# Shaping a minibinder against a clostridial ATP-cone protein

The target was an ATP-cone domain-containing protein from an unclassified Clostridium, and the sequence used may be just one domain of it.

Target sequence: MLHVVKRDGRLTEFNSIKITNAIKKASIEIGYELKESEIFQLTQRVIENIEDINTEKISVEEIQNMVEKVLLENQFMEVGLAYSNYRKERTKIREIKSELMSAIEKIGVETDRDNGVTSYC

The site was mostly helical. One part was a cleft lined by the target's A22, A26, Y83 and Y86. From there a helical stretch ran past its basic R90, R94 and K97, across hydrophobic L100, M101, I104 and I107, and on to acidic D112 and D114.

The binder had 64 residues, forming two helices and a C-terminal tail.

Starting binder: SSENEEQLKELKALKKMLAILEEMKKLMKKSGSSSPISMKLFREALNILRESVKSVPEEDAFDV

This is the structural model for those sequences.
Amino acid sequence: MLHVVKRDGRLTEFNSIKITNAIKKASIEIGYELKESEIFQLTQRVIENIEDINTEKISVEEIQNMVEKVLLENQFMEVGLAYSNYRKERTKIREIKSELMSAIEKIGVETDRDNGVTSYC
Amino acid sequence: SSENEEQLKELKALKKMLAILEEMKKLMKKSGSSSPISMKLFREALNILRESVKSVPEEDAFDV
Repeated sequence: MLHVVKRDGRLTEFNSIKITNAIKKASIEIGYELKESEIFQLTQRVIENIEDINTEKISVEEIQNMVEKVLLENQFMEVGLAYSNYRKERTKIREIKSELMSAIEKIGVETDRDNGVTSYC
Repeated sequence: SSENEEQLKELKALKKMLAILEEMKKLMKKSGSSSPISMKLFREALNILRESVKSVPEEDAFDV
């Protein structure tokens, strides 16, 4: 059974309906309404690419790469670009958030050390 | 576009938080943190900033 590795390391069962829903959401964001038959065909192409890897685990990022690739290859380029741009912005948000949390922690440790306080995490 | 608008708001908020943190770092270096009251206010501001950063969601709308 194929499992999906989430960004936090959790394992979930692969569910192709989630891919279908992700494609629908991306098309809605740009006002480009895909036919149900088109969404199904795109989902099947993504599933075929995943099966070709022949793995027991696949990361969220690998699935998202395949969705993006399938959308960009053909007449769905605008949906694919919307998908790609959304992913890029989410990556920026995660990176900045991580940077801020790390910097805040570092300053907190330095401030506590200067006052003779030792902190454990 | 509602997802894109929300992302833009989140990104702008995080960039503001980064700028605030950079100013706090500069003030801490220059002042040398000589007053206990100043240090308590600094720590409170740092905690408020930490909570603000935590409140920004990491989850995608495109859950797969």

All structures and binding outcomes here were computed, not measured. Mutations always refer to the binder, and each variant was built on the current lead, the best design up to that point.

## 1. R50K and D63P

R50, in helix 2, lay against target M101 and I104, while D63 in the tail formed salt bridges with target K6 and K18. In simulations, the variant was predicted to bind about as favorably as the starting design, which remained the lead.

K50 kept both contacts, probably because lysine also has a long hydrocarbon stem. P63 gave up the salt bridges, suggesting they contributed little here.

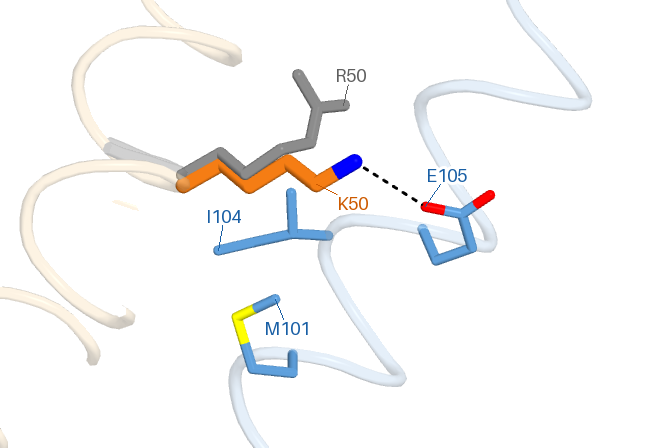
R50K beside target M101, I104 and E105, with the old side chain gray, the new one orange and target residues blue. The close-ups each come from a single predicted structure, whose polar contacts are dashed; some don't hold up in repeat predictions, and the text doesn't count them.

## 2. S2N, Q7N and F62M

In helix 1, S2 grazed target E29, and Q7 rested on target Y86, R90 and I93. F62 filled the target's cleft. The model expected binding to rise, and all three mutations were carried forward.

N7 gained a hydrogen bond to target R90, while M62 kept the cleft contacts with target A22, K25, A26, Y83 and Y86. The new bond or methionine's flexible fit may have helped, but neither was tested alone.

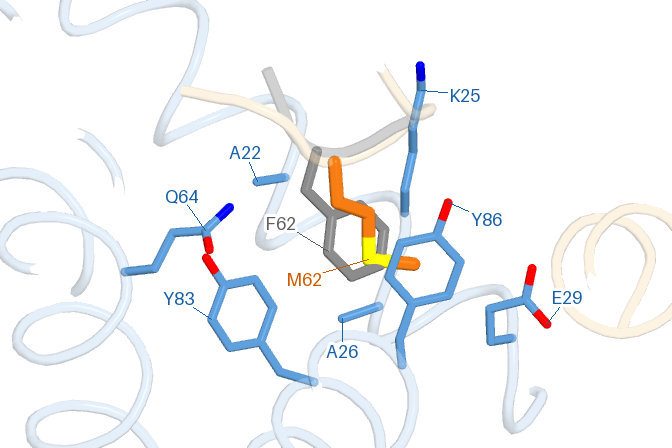
F62M among target A22, K25, A26, Y83 and Y86.

## 3. S1L, N4K, L14H and D60N

S1 and N4 only brushed the target. L14 in helix 1 sat against target I93, I96, K97 and L100, and D60 in the tail paired with target R90 and R94. Together, the mutations produced far looser predicted binding than the current lead.

The complex could not be modelled reliably. Pressing a polar histidine ring into a greasy patch may have been costly, though that is only a guess.

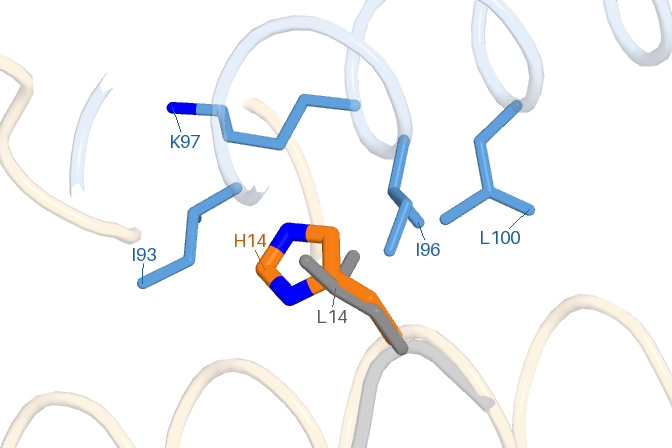
L14H near target I93, I96, K97 and L100.

## 4. E3Q, L11P, L18A and R43P

In helix 1, E3 touched target E29 and Y86, L11 met target I93, and L18 met target L100. R43 in helix 2 paired with target D112. The variant was predicted to bind far less favorably than the current lead.

Q3 and P43 had no lasting contacts, and A18 hardly reached target L100, although P11 kept its partner. Lost hydrophobic bulk, the broken salt bridge and helix distortion were all possible causes.

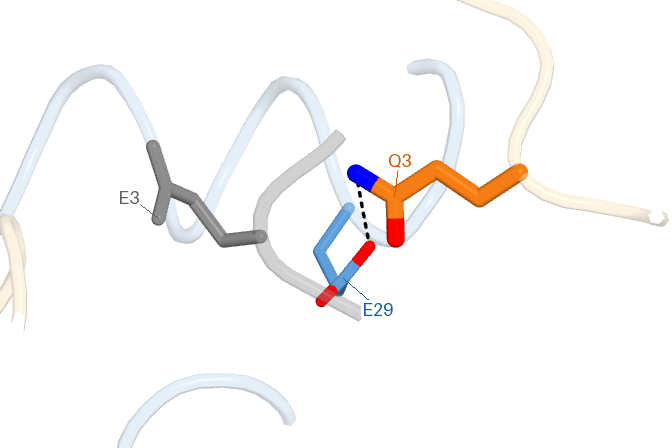
E3Q near target E29, with the old binder laid onto the new pose.

## 5. N2A, L18D, R50P and V56T

N2 skimmed target E29, L18 touched target L100, and R50 lay across target M101 and I104. The backbone of V56, in the tail, hydrogen-bonded to target K97. The model expected binding to fall sharply.

No trustworthy arrangement emerged. Aspartate is expensive to bury against leucine, and proline lacks the backbone NH a helix needs, so either could have contributed.

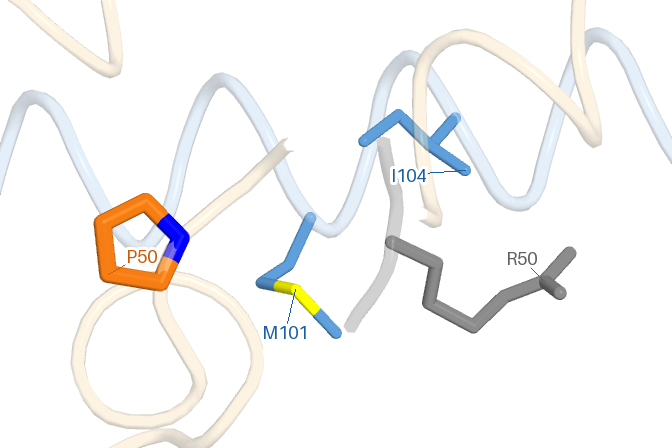
R50P by target M101 and I104, with the variant laid onto the earlier design's pose.

## 6. V53F and V64W

V53 in helix 2 nestled against target K97, L100 and M101, and the terminal V64 against target I19, V60 and I63. The pair produced much looser predicted binding.

F53 shifted from target K97 toward I104. W64 left its pocket for target A26, E29, Y83 and Y86, the region M62 had occupied. One or both rings were probably too large for spaces that suited valine.

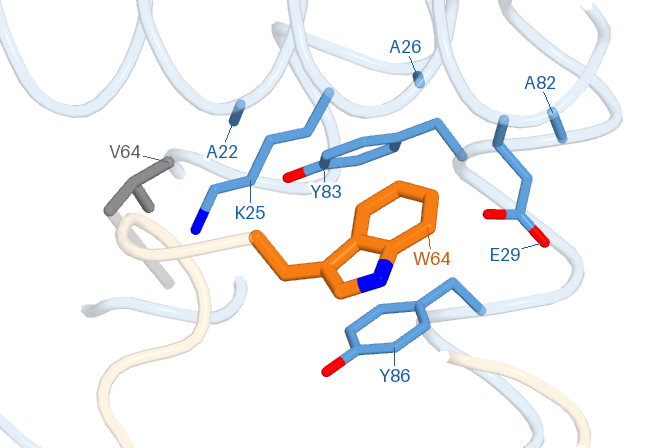
V64W with target A26, E29, Y83 and Y86, the old binder laid onto the new pose.

## 7. S31A, L49I and K54A

S31 in helix 1 had no regular partner. In helix 2, L49 touched target I104 and K54 touched target M101. In simulations, the variant was predicted to bind less favorably than the current lead.

I49 kept its contact and A54 lost its own. The tail also lost backbone hydrogen bonds to target R90, R94 and K97, which might account for the decline, though the responsible mutation was unclear.

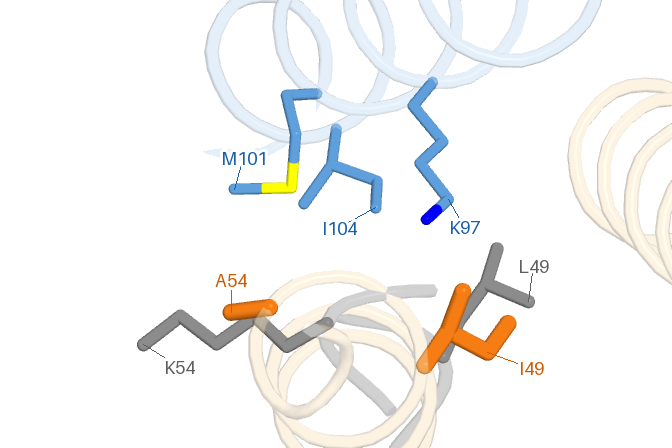
L49I and K54A beside target K97, M101 and I104.

## 8. N4S, K25R, K54A and D60G

N4 lightly touched target E29 and Y86, binder K25 in helix 1 leaned on target I107, and K54 met target M101. D60 formed salt bridges with target R90 and R94. The model expected binding to rise, and this variant became the current lead.

S4 hydrogen-bonded to target E29 and E89, R25 stayed on target I107, and the A54 backbone bonded to target K97. G60 surrendered the salt bridges, so the new bonds or a more pliable tail may have outweighed them. K54A had now appeared in both a predicted loss and a predicted gain, a warning against crediting any one member of a group.

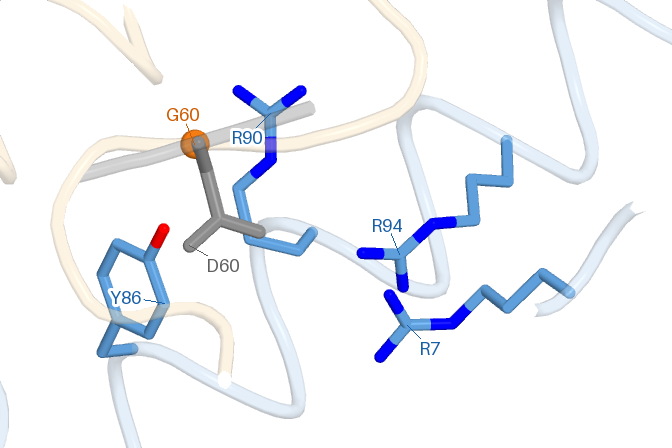
D60G near target R7, Y86, R90 and R94.

## 9. M39R, A54E and E58D

M39 in helix 2 touched target T111 and N115, and the A54 backbone bonded to target K97. In the tail, E58 paired with that lysine and made backbone bonds to target R90 and R94. The mutations produced roughly equivalent predicted binding and were not kept.

R39 retained only target N115, and E54 reached target M101. D58 preserved the salt bridge and backbone bonds, suggesting that either acid could serve there.

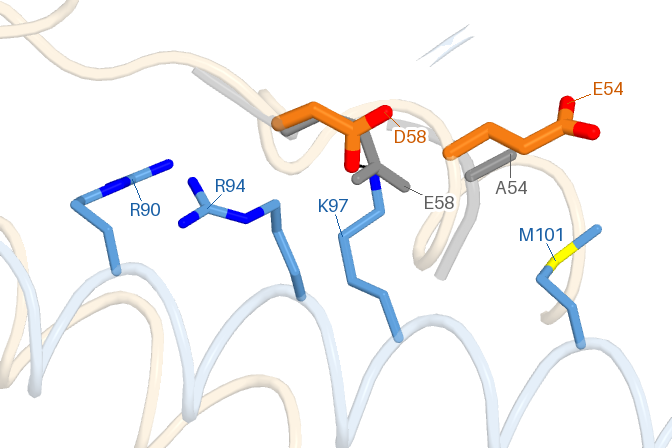
E58D and A54E with target R90, R94, K97 and M101.

## 10. N2E, R25K, P57E and G60S

N2 grazed target E29 and R25 touched target I107. In the tail, the P57 backbone bonded to target R90, while G60 brushed target Y86 and R90. The variant's computed binding was less favorable than that of the current lead.

The mutated positions kept their partners, but backbone bonds from E58 to target R90 and from M62 to target Y86 disappeared. Proline and glycine favor distinctive backbone shapes, so replacing them may have reshaped the tail.

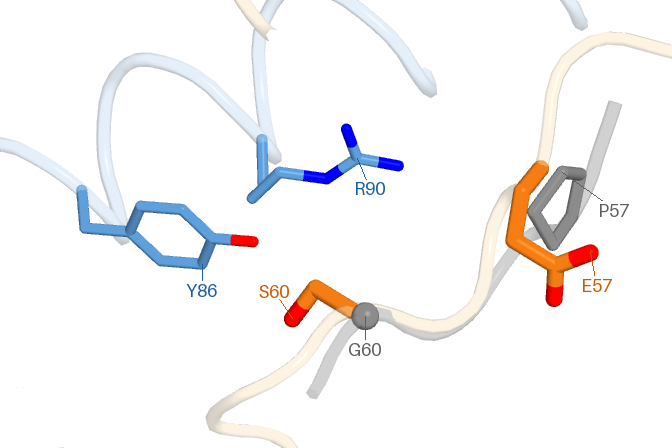
G60S and P57E beside target Y86 and R90.

## 11. L46A and E58K

L46 in helix 2 covered target I104 and I107, and E58 engaged target R90, R94 and K97. The model expected binding to fall.

A46 no longer reached target I104. K58 abandoned the basic patch and paired with target D8. Thinner hydrophobic packing and a positive charge among positive neighbors were both plausible costs.

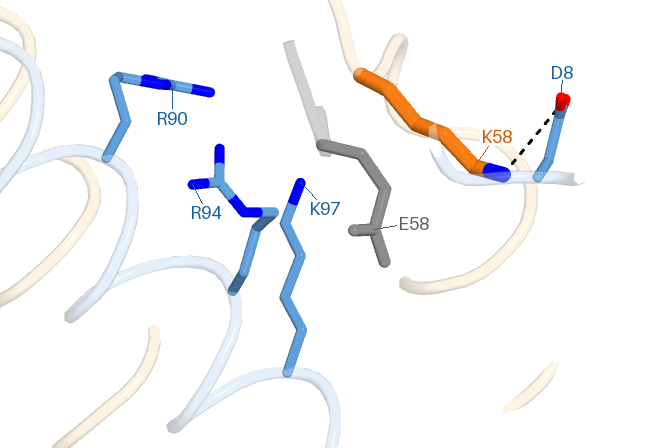
E58K with target D8, R90, R94 and K97.

## 12. L11A, M62I and V64A

L11 rested on target K92 and I93, M62 occupied the cleft, and V64 sat against target I19, V60 and I63. These mutations produced looser predicted binding than the current lead.

I62 stayed in the cleft, but both alanines made only glancing contacts, and D63 lost its salt bridge to target R7. Alanine was probably too small at one or both positions.

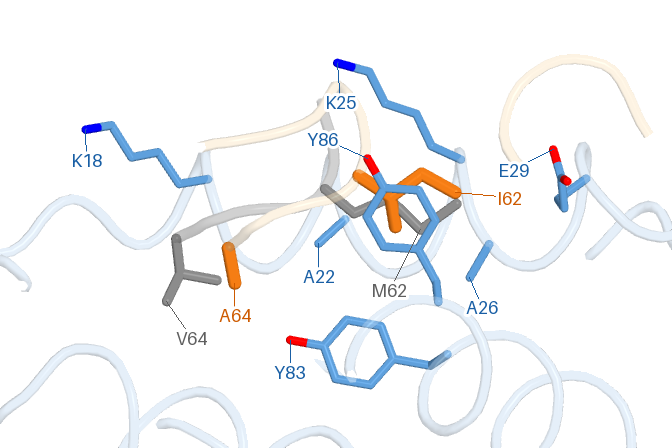
M62I and V64A among target K18, A22, K25, A26, Y83 and Y86.

## 13. L14P and A61G

L14 lay against target I93, I96, K97 and L100, and the backbone of A61 in the tail bonded to target K25 and Y86. In simulations, the variant was predicted to bind more favorably, and it became the current lead.

P14 had no persistent target contact, and G61 kept the bond to target K25. Helix 1 appeared to resettle, with S1 bonding to target E89 and S4 to target R90. Proline may have encouraged that shift, or glycine may have relaxed the tail; the contacts did not fully explain the gain.

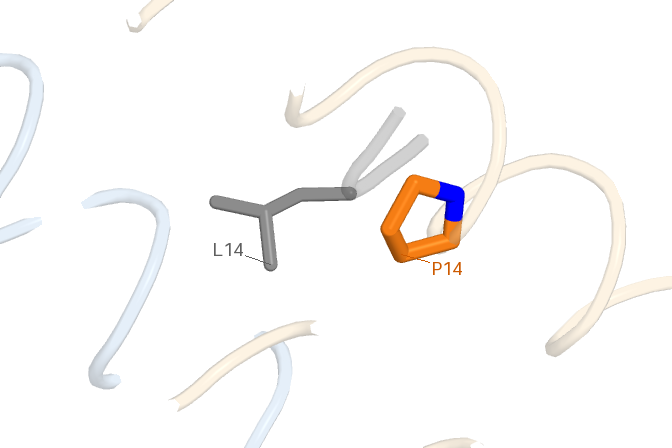
L14P, with the old binder laid onto the new pose and no target residue close enough to draw.

## 14. R25K, E58R and G61S

R25 now formed salt bridges with target E110 and D114. E58 paired with target K97, and the G61 backbone bonded to target K25. The model expected binding to fall steeply.

The binder's new K25 kept only the bridge to target D114, and S61 kept its backbone bond. R58 placed a positive charge next to target K97, so repulsion was a likely contributor, in keeping with E58K.

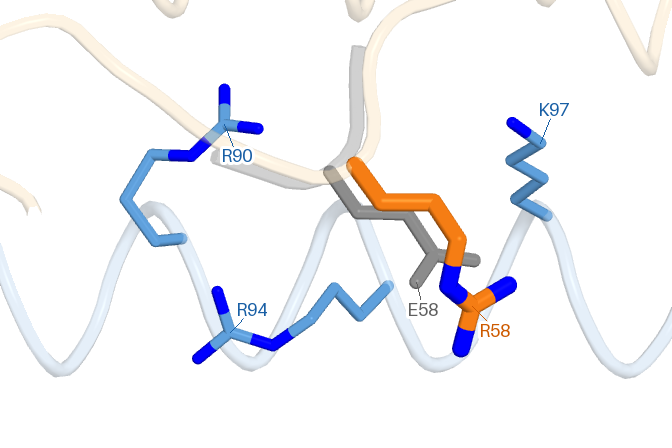
E58R beside target R90, R94 and K97.

## 15. K29D, L49K and V53T

K29 in helix 1 touched target D114, L49 met target I104, and V53 met target K97, L100 and M101. The combination produced far looser predicted binding.

The model could not place this binder with confidence. Each mutation looked chemically unfavorable, setting an acid beside an acid, or a charge or hydroxyl against hydrophobic surface.

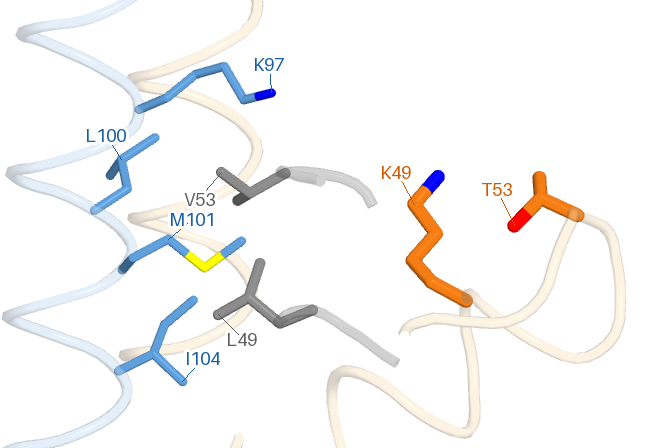
V53T and L49K by target K97, L100, M101 and I104, with the variant laid onto the earlier design's pose.

## 16. R25K, V53I, E59W and D63N

R25 paired with target E110 and D114, and V53 sat against target K97, L100 and M101. In the tail, E59 paired with target K6, while D63 paired with target R7 and bonded to target Y86. The variant's modelled binding was far less favorable than that of the current lead.

Again the binding mode was uncertain. Removing two acids from a basic neighborhood may have hurt, as may crowding at position 53.

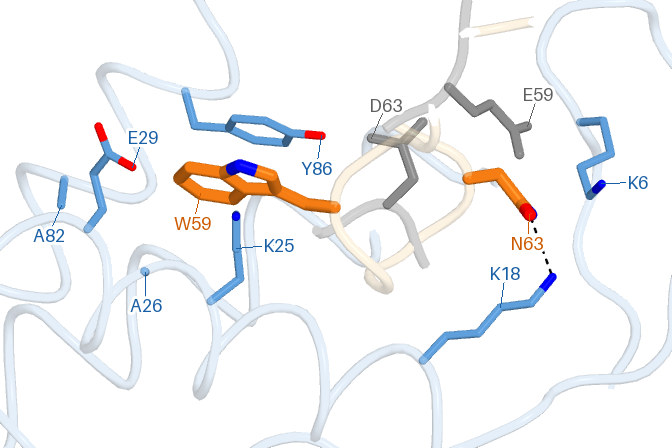
D63N and E59W with target K6, K18, K25 and Y86.

## 17. S1A and G61D

The backbone of S1 bonded to target E29 and E89, and that of G61 to target K25. The model expected binding to hold about level, and the current lead stayed.

A1 lost its contacts, while D61 rested against target K25 without the backbone bond. Apparently those bonds were dispensable, or the effects offset each other.

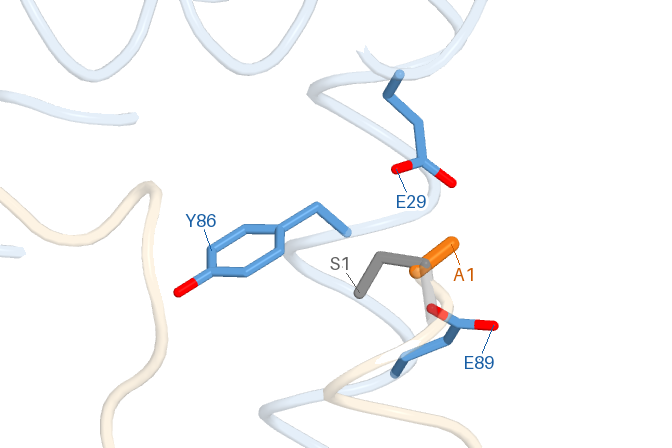
S1A near target E29, Y86 and E89.

## 18. L8K, K15R and D63K

In helix 1, L8 touched target K92 and I93, and K15 touched target L100. D63 engaged target R7 and Y86. The mutations produced looser predicted binding than the current lead.

R15 kept its contact, K8 lost both, and K63 retained only a backbone bond to target Y86. Since D63P had been tolerated earlier, added positive charge or the loss of L8 seemed a likelier cause than the missing acid alone.

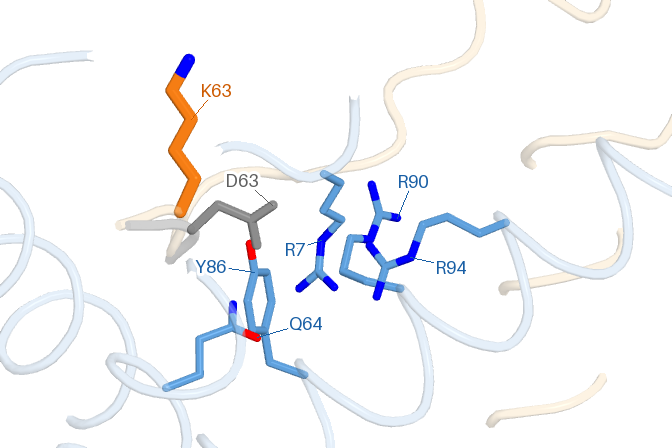
D63K with target R7, Q64, Y86, R90 and R94.

## What the target wants from a binder

Variant 13 was the best design overall, with a confidently modelled interface and far better predicted binding than the start. It carried S2N, N4S, Q7N, L14P, K25R, K54A, D60G, A61G and F62M.

Final binder: SNESEENLKELKAPKKMLAILEEMRKLMKKSGSSSPISMKLFREALNILRESVASVPEEGGMDV

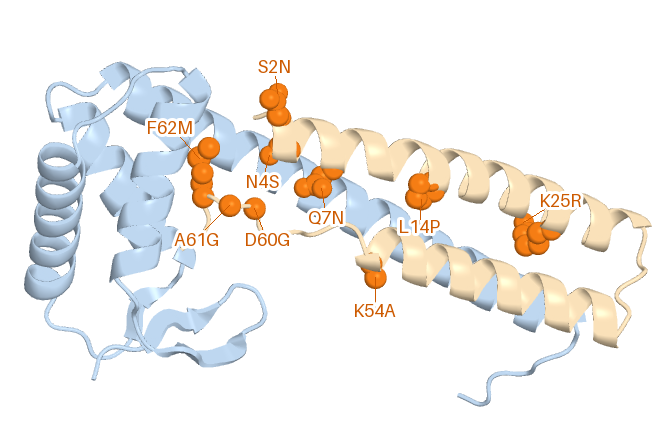
The whole final complex, with the target pale blue, the binder pale orange and side chains that differ from the start as orange spheres.

Because the mutations came in groups, these lessons are inferences. The predictions favored hydrophobic side chains along the target's helix from I93 to I107: leucines at binder positions 8, 11, 18, 46 and 49, and a compact valine at 53. In the tail they favored methionine at 62 for the cleft and valine at 64 for its neighboring pocket.

Around that core, they favored an acid at binder position 58 facing target K97, and arginines at 25 and 43 facing the target's acidic end. Small polar residues at 4 and 7 supplied hydrogen bonds to target R90, while P57 and G60 suited a tail held largely through its backbone.

The predictions argued against positive charges at binder positions 58 and 63, charged or undersized residues on the hydrophobic face, and large rings at 53 or 64. Helical prolines called for caution, as only the one at 14 accompanied a predicted gain.